# Designing a minibinder for a Phenylobacterium glycosyltransferase

The surface this binder covers is a largely nonpolar stretch of helix, flanked on one side by another helix bearing acidic residues and on the other by a loop leading into a charged helix. It belongs to a cell wall biosynthesis glycosyltransferase from an unclassified Phenylobacterium, and the sequence may represent just one domain.

Target sequence: MISVVIPAAQAVRDLAGLLPALVPAVVSGLVREAILVDPAPDGAMLAICEDSGAGLASDLASALERARGELILALPPALRLRPGWEESLRRHLESGGGPALVCAAPPSLIERLTGPRLAGVLLPADRARERKPADLAGLRRRLGRAALLT

Starting binder, 93 residues: HEEEKEEIERALNNFLDDFAENYEHFVKRYPHDPEKRRQFIEEFIRQARVFLRYLREASHHHDHDHDHDHEEEEEDELIEEILERLYRRLRRR

The predicted pose of the binder on its target:
């Protein structure tokens, strides 16, 4: 089961585009929870958590500590997941797949050289908690070589 | 403002189009499971409430000086409208 973790500070508009894409994964049982990270949530953020049922944490490390999933999927709020992303992820896990980057589309030629600009980071929860990561970029850098899922 | 209303309608249409596509993919995975379809619609309603909050923040609508019962009734009416729009999209597909 996966815990989704989203750095959501100042990203309320982006959440309206990201959270709906999680619905198939939640209903199918792939994702057990979503936790939003915002150190200074305003009324709009608090209402989003209440309306969506998402948890709220003050920083990434705290979100990872409270996460109940065996796997973490950390998503940048601007990532736009295409229909079927959850099935690609399920197939990856069923094949015994390890850490991965979850991408919106096949990478362009430039992105093949530099890596995708926006990607979700999938890794074991225990590994994610190590060294108390400060942000998503730091967490992504810890993956090294990883599968790319679209 | 007319330009602002146009942006809001575009955002609503995009939300509904994306959701209809997700629903179609989901139903194909579980073609004989009405409970999963029900759960999907229940989650859609949650996301529609989040989307309505985003629209109210973006539209600069005057905050109603009504009690909470009136605000909840307006939200429920808007949810029903969103569901009707979703249903029409699903018929076209």
């Amino acid at each position: 089961m996966i815990s989704v973790v989203i750095p959501a500070a100042q990203a309320v508009r982006d959440l309206a585009g990201l959270l709906p894409a999680l619905v198939p994964a939640v209903v199918s049982g792939l994702v057990r929870e979503a936790i939003l990270v915002d150190p200074a949530p305003d009324g709009a953020m608090l209402a989003i958590c209440e309306d969506s049922g998402a948890g709220l944490a003050s920083d990434l490390a705290s979100a990872l500590e409270r996460a109940r999933g065996e796997l973490i999927l950390a998503l940048p709020p601007a990532l736009r997941l295409r229909p079927g992303w959850e099935e690609s992820l399920r197939r990856h896990l069923e094949s015994g797949g390890g850490p991965a980057l979850v991408c919106a589309a096949p990478p362009s030629l430039i992105e093949r050289l530099t890596g995708p600009r926006l990607a979700g980071v999938l890794l074991p929860a225990d590994r994610a908690r190590e060294r108390k990561p400060a942000d998503l970029a730091g967490l992504r850098r810890r993956l090294g070589r990883a599968a790319l899922l679209t | 403002h007319e330009e602002e209303k146009e942006e809001i309608e575009r955002a609503l249409n995009n939300f509904l189009d994306d959701f209809a596509e997700n629903y179609e993919h989901f139903v194909k995975r579980y073609p004989h499971d009405p409970e999963k379809r029900r759960q999907f619609i229940e989650e859609f309603i949650r996301q529609a409430r989040v989307f309505l909050r985003y629209l109210r923040e973006a539209s600069h609508h005057h905050d109603h000086d009504h009690d909470h019962d009136h605000e909840e009734e307006e939200e429920d009416e808007l949810i029903e409208e969103i569901l009707e729009r979703l249903y029409r999209r699903l018929r076209r597909r």

All structures and changes in binding described here come from computation, not from experiment.

The binder's first two helices lie across a ridge formed by target Leu19, Pro20, Val23, Pro24 and Val27. Helix 1 also reaches target Pro83 and Glu87, while helix 2 extends toward target Asp51 and Ala16. Every edit is made in the binder, and each candidate is compared with the working design, the best one so far.

## The ridge and the far end of helix 2

The first candidate is E21Q+F40Y. In helix 1, binder Glu21 rests against target Pro83, and in helix 2, Phe40 covers target Val23 and Pro24. What comes of removing a charge from one and adding a hydroxyl to the other?

The candidate ranks worse and is set aside, with no reliable placement on the target. A hydroxyl may be hard to accommodate against such nonpolar residues, though the two edits cannot be judged separately.

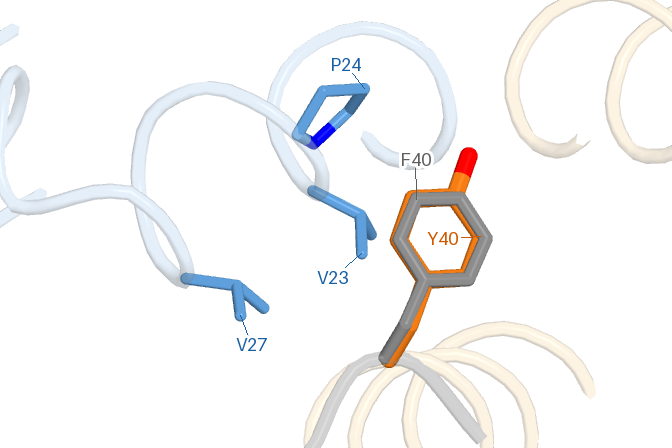
F40Y beside target Val23, Pro24 and Val27, with the old side chain in gray, the new one in orange and target residues in blue. Each close-up shows one of several predicted models, with close polar atoms joined by dashes; the description keeps to bonds found in a majority of the models.

Farther along helix 2, binder Glu57 only grazes target Ala44. Does E57Q, which swaps the acid for an amide, make a difference?

Predicted affinity is about the same, so the starting binder remains the working design. Gln57 brushes target Val12 and Ala44, while binder Glu43 loses contact with target Val27. Such light contacts probably contribute little with either side chain.

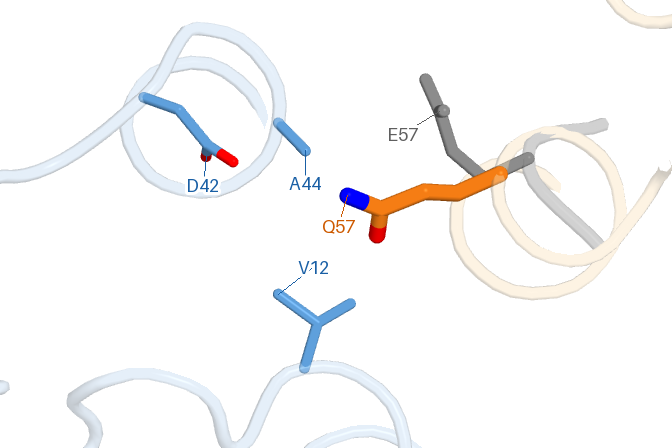
E57Q with target Val12, Asp42 and Ala44.

F19S+F40D replaces two aromatic rings with small polar groups. Binder Phe19, in helix 1, touches target Val23, which Phe40 also covers along with Pro24. Can the interface do without them?

Computed binding goes down, the binder's position becomes uncertain, and the edits are dropped. Serine and aspartate offer little nonpolar surface, and burying an unpaired charge is costly. Either edit could be responsible.

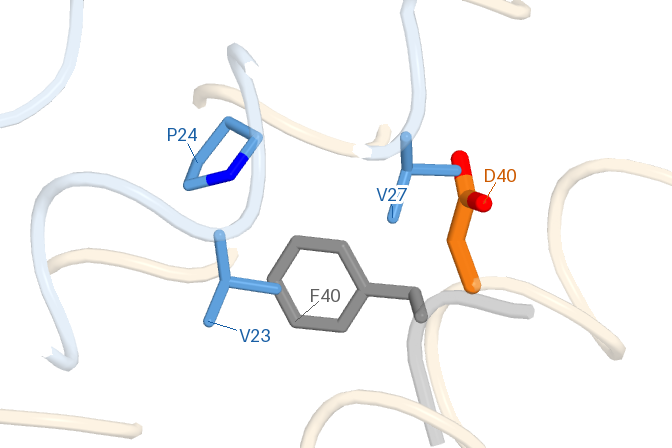
F40D near target Val23, Pro24 and Val27, with the variant laid onto the earlier design's pose.

Binder Phe26, in helix 1, lies against target Pro24 and Val27. F26V keeps the position hydrophobic but makes it smaller. Is that enough?

This edit is expected to hurt and is not kept. Again no trustworthy pose emerges, and this time a single change accounts for it. Valine probably cannot reach across the space the ring fills, and it is also less comfortable in a helix.

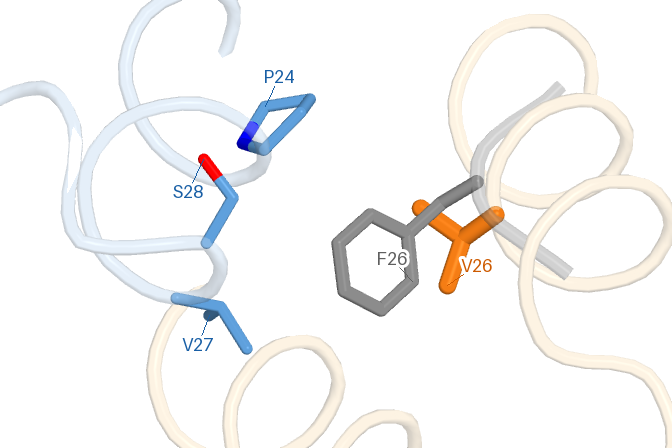
F26V near target Pro24, Val27 and Ser28, with the variant laid onto the earlier design's pose.

## The target's loop and exposed valines

K5R+N22H changes two positions in helix 1. Binder Lys5 has no lasting contact with the target, while Asn22 sits between target Pro24 and Pro83. How does a ring fare between two prolines?

The candidate ranks better and becomes the working design. His22 keeps both proline contacts, adds target Ala21 and forms a hydrogen bond to the backbone of target Leu81. Elsewhere, binder Arg53 gains target Ile48, and Glu43 loses target Val27. Since Arg5 stays off the interface, the histidine is the likelier cause: it offers both a flat face for packing and nitrogens for hydrogen bonding.

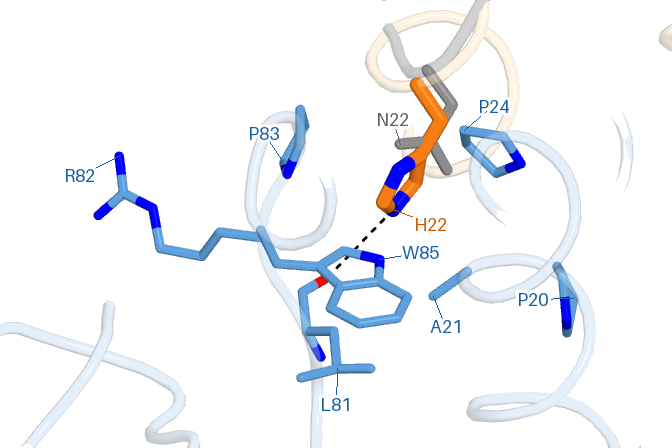
N22H among target Pro20, Ala21, Pro24, Leu81, Arg82, Pro83 and Trp85.

In helix 2, binder Glu43 leans on target Val23. What happens when E43L puts a hydrocarbon side chain there?

Predicted affinity is higher, and Leu43 is carried forward. It touches both Val23 and Val26 of the target, and binder Arg46 now forms hydrogen bonds to the backbone of target Glu50 and Asp51. Valines give a carboxylate nothing to pair with, so leucine plausibly covers them at a lower cost in lost contact with water.

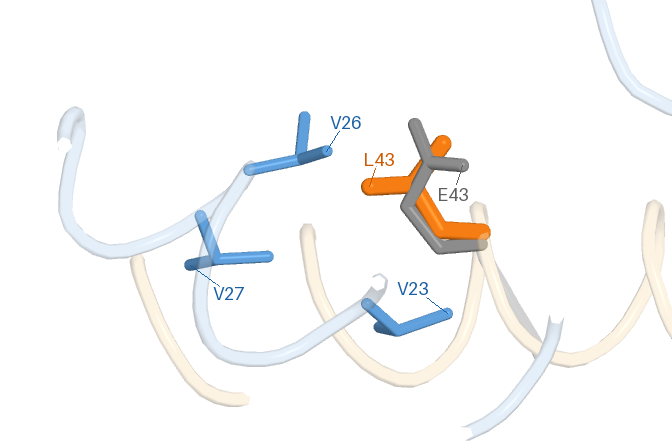
E43L facing target Val23, Val26 and Val27.

Next comes F15I+F19H+Q39N. Binder Phe15 rests on target Pro20, Phe19 now just skims that proline, and Gln39 in helix 2 meets target Val27. How does the ridge take these somewhat smaller replacements?

The combination ranks worse and is discarded. Ile15 no longer holds a contact, although His19 reaches target Gly17, Pro20 and Ala21, and Asn39 keeps Val27. Binder Phe51 gains target Leu15, Ala16 and Ile48, but Arg46, Arg49 and Arg53 each give up an interaction with the helix carrying target Asp51. Losing the Phe15 ring may shift the binder unfavorably, though no edit is isolated.

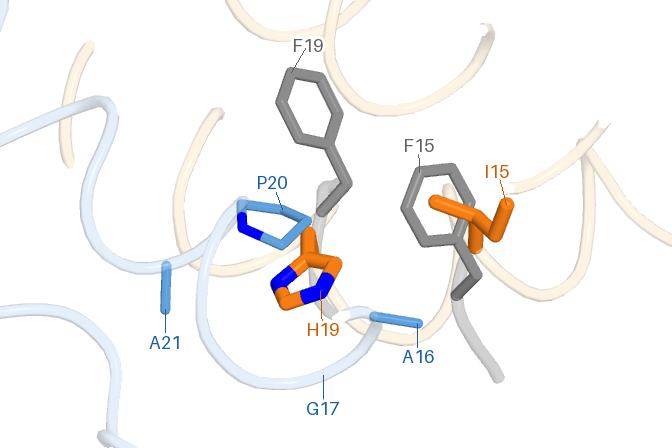
F19H and F15I near target Ala16, Gly17, Pro20 and Ala21.

L43F enlarges the binder leucine that covers target Val23 and Val26. What does a bigger hydrophobic group do here?

Computed binding falls, so leucine stays. Phe43 adds target Val27 and binder His22 touches target Pro24, but Arg46 loses its hydrogen bond to the target's Glu50 backbone. The rigid ring may fit less comfortably and nudge the helix. Touching more residues does not guarantee a better prediction.

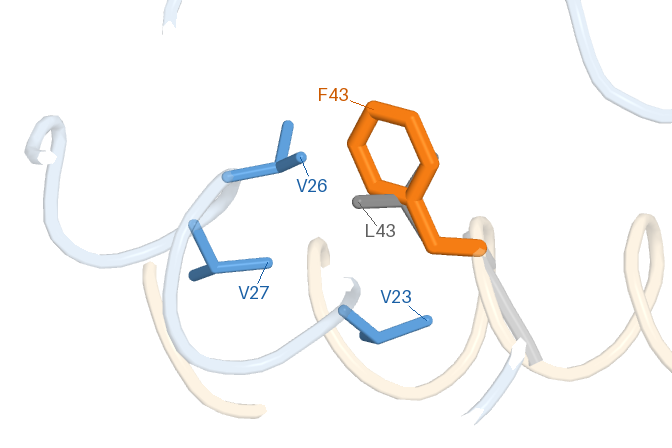
L43F against target Val23, Val26 and Val27.

## The middle of helix 2 and the loop side of helix 1

F40W+L43E+Q47F+R49L remodels helix 2. Binder Phe40 covers target Val23, Pro24 and Val27, and Leu43 covers Val23 and Val26. Gln47 meets target Leu19, Pro20 and Ser52, while Arg49 lies against target Asp51. How does this rearrangement of bulk and charge play out?

Predicted affinity is far lower, no dependable pose is found, and none of the edits is kept. L43E reverses an earlier gain, the larger rings may crowd the ridge, and R49L removes a positive charge beside an acid. Their individual shares are unknown.

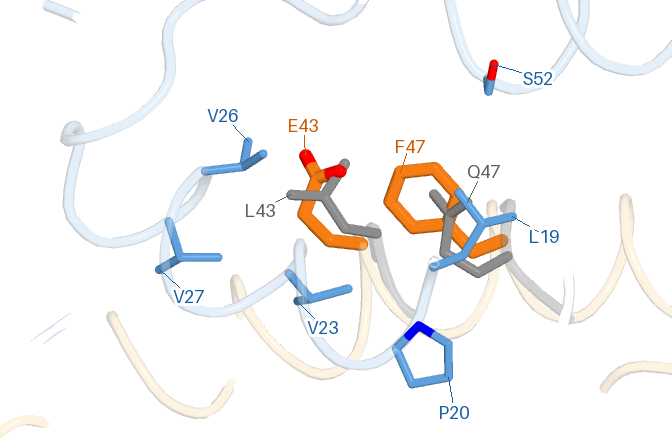
Q47F and L43E near target Leu19, Pro20, Val23, Val26, Val27 and Ser52.

Back on helix 1, consider H22S+R29Q. Binder His22 contacts target Ala21, Arg82 and Pro83 and bonds to the Leu81 backbone, while Arg29 forms a salt bridge with target Glu87. Will shorter, neutral side chains serve?

The pair is expected to hurt, leaving the working design unchanged. Ser22 makes only faint contact with target Pro24 and Pro83, the backbone bond is gone, and binder His25 loses Pro83 too. Gln29 still engages Glu87 through a hydrogen bond, so the loosened hold on the loop seems the likelier explanation.

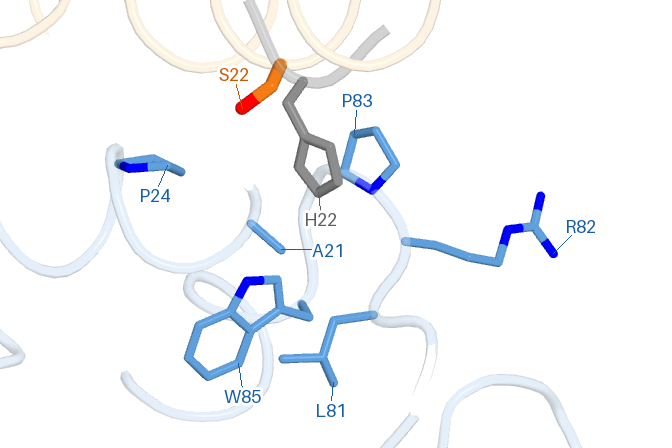
H22S with target Ala21, Pro24, Leu81, Arg82, Pro83 and Trp85.

Q47M+E57Q pairs a new edit with one seen before. Binder Gln47 sits against target Leu19, Pro20 and Ser52, and Glu57 grazes target Ala44. What do they do together?

Computed binding goes up, and both edits join the working design. Met47 has the same neighbors as the glutamine, and Gln57 settles against target Val12. Binder His22 gains target Pro24, while Arg46 loses its bond to the target's Glu50 backbone, so that bond is apparently dispensable. E57Q alone made little difference in an earlier design, which points toward methionine, a flexible nonpolar chain suited to leucine and proline.

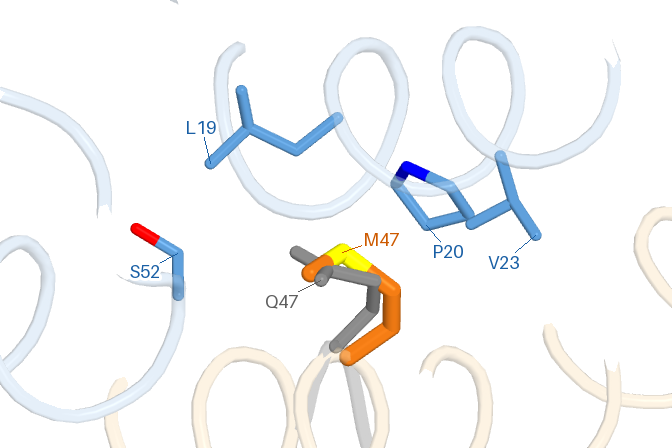
Q47M beside target Leu19, Pro20, Val23 and Ser52.

## The rim and the positions beyond it

In L12T+E21A+S59A, only binder Glu21 touches the target, lightly, at Pro83. Leu12 in helix 1 and Ser59 in helix 2 make no regular contact. Can edits this peripheral matter?

The candidate ranks better, and all three are kept. Ala21 still just brushes Pro83, and Thr12 and Ala59 remain off the interface, so the contacts do not explain the gain. Alanine's preference for helices could play a part.

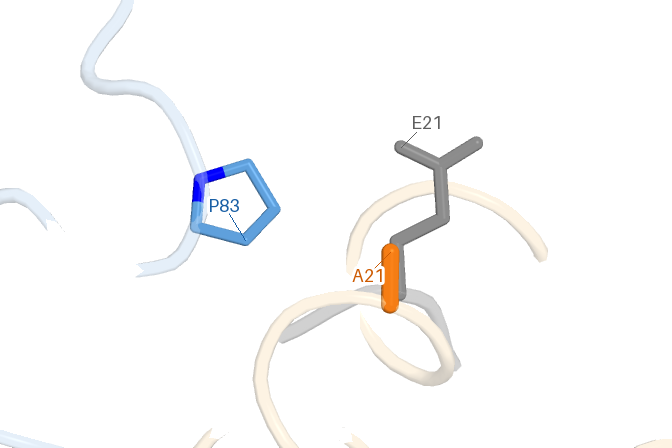
E21A next to target Pro83.

H25A+R29Q+I45P+I82M spans all three binder helices. His25 lies on target Pro83 and Gly84, and Arg29 pairs with target Glu87 but also sits near the like-charged target Arg90. Ile45 and Ile82 have no persistent target contacts. What is the net effect?

Predicted affinity rises, making this the working design. Ala25 retains Pro83, Gln29 touches Glu87 and hydrogen-bonds to target Glu86, and binder Tyr30 gains a hydrogen bond to Arg90. Meanwhile, binder Phe19 leaves target Pro20 and Val23, and Leu43 leaves Val26. Pro45 and Met82 stay away from the target.

Relief of repulsion near Arg90 may contribute, but R29Q also appeared in a candidate that ranked worse, and it is never tested alone. Nor does the result show that proline, which usually disrupts helices, is useful at position 45.

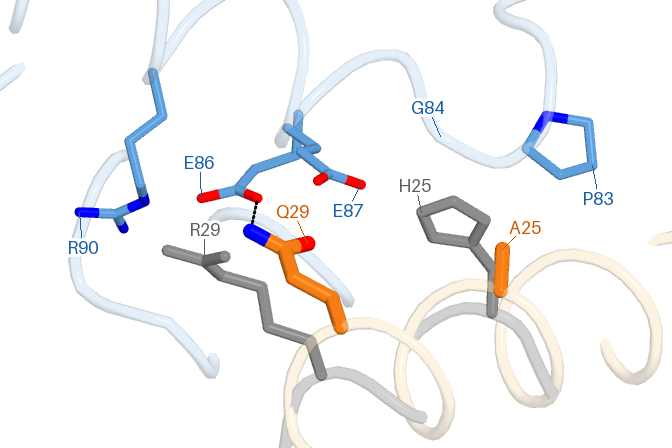
R29Q and H25A with target Pro83, Gly84, Glu86, Glu87 and Arg90.

Binder Tyr54, in helix 2, rests against target Arg13 and Ala16. How does Y54E fare, putting an acid near that arginine?

Computed binding is essentially unchanged, and tyrosine stays. Glu54 touches the same residues without forming a salt bridge. Binder Phe51 gains target Ala16, while His22 loses target Pro24 and Gln57 loses target Val12. This edge seems to tolerate quite different side chains.

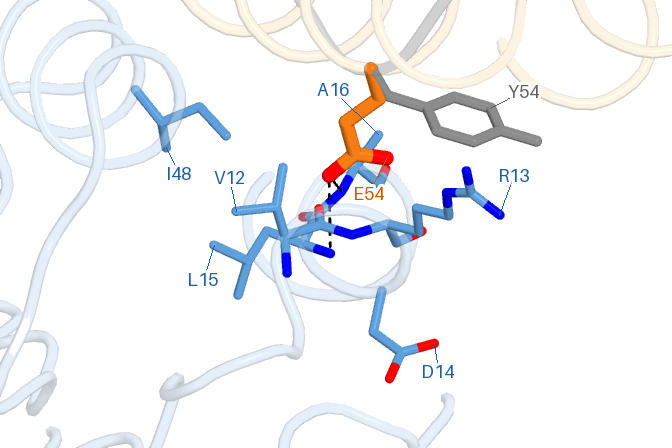
Y54E near target Val12, Arg13, Asp14, Leu15, Ala16 and Ile48.

Binder Glu7, early in helix 1, makes no sustained contact with the target. Does trimming it with E7A change anything?

The candidate ranks about the same and is not adopted. Ala7 is also out of contact, so the interface probably has little to gain or lose.

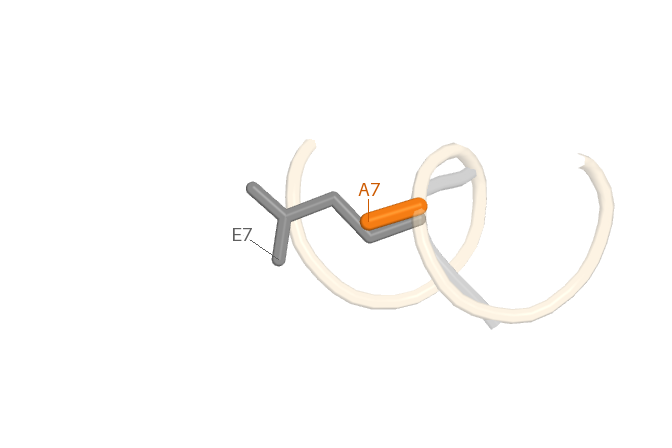
E7A, with no target residue close enough to be drawn.

## The whole interface

The best design overall carries K5R+L12T+E21A+N22H+H25A+R29Q+E43L+I45P+Q47M+E57Q+S59A+I82M. It ranks far better than the starting binder, and its interface is predicted with confidence.

Final binder: HEEEREEIERATNNFLDDFAAHYEAFVKQYPHDPEKRRQFIELFPRMARVFLRYLRQAAHHHDHDHDHDHEEEEEDELIEEMLERLYRRLRRR

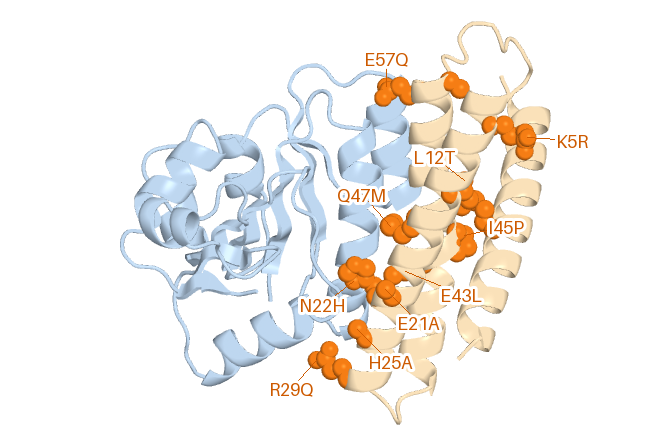
The whole final complex, with the target in pale blue, the binder in pale orange and side chains that differ from the start as orange spheres.

The predictions favor well-fitted nonpolar cover for the target's ridge from Leu19 to Val27. Binder Phe26 and Leu43 have the most direct support: valine does worse at 26, and both glutamate and phenylalanine do worse at 43. Combined edits also point to phenylalanine at 15 and 40 and methionine at 47.

At the target's loop, the predictions favor a histidine at binder position 22, packed between Pro24 and Pro83 and bonded to the Leu81 backbone. The flanks suit polar partners. In the final model, binder Gln29 and Tyr30 hydrogen-bond to target Glu86 and Arg90, while binder Arg46, Arg49 and Arg53 gather around target Asp51, although these roles are not tested singly. Binder positions 7, 54 and 57 appear forgiving.

The changes to avoid, by these predictions, are placing acids against the ridge's valines, shrinking the side chains at binder positions 22 and 26, and adding bulk at positions 40 and 43.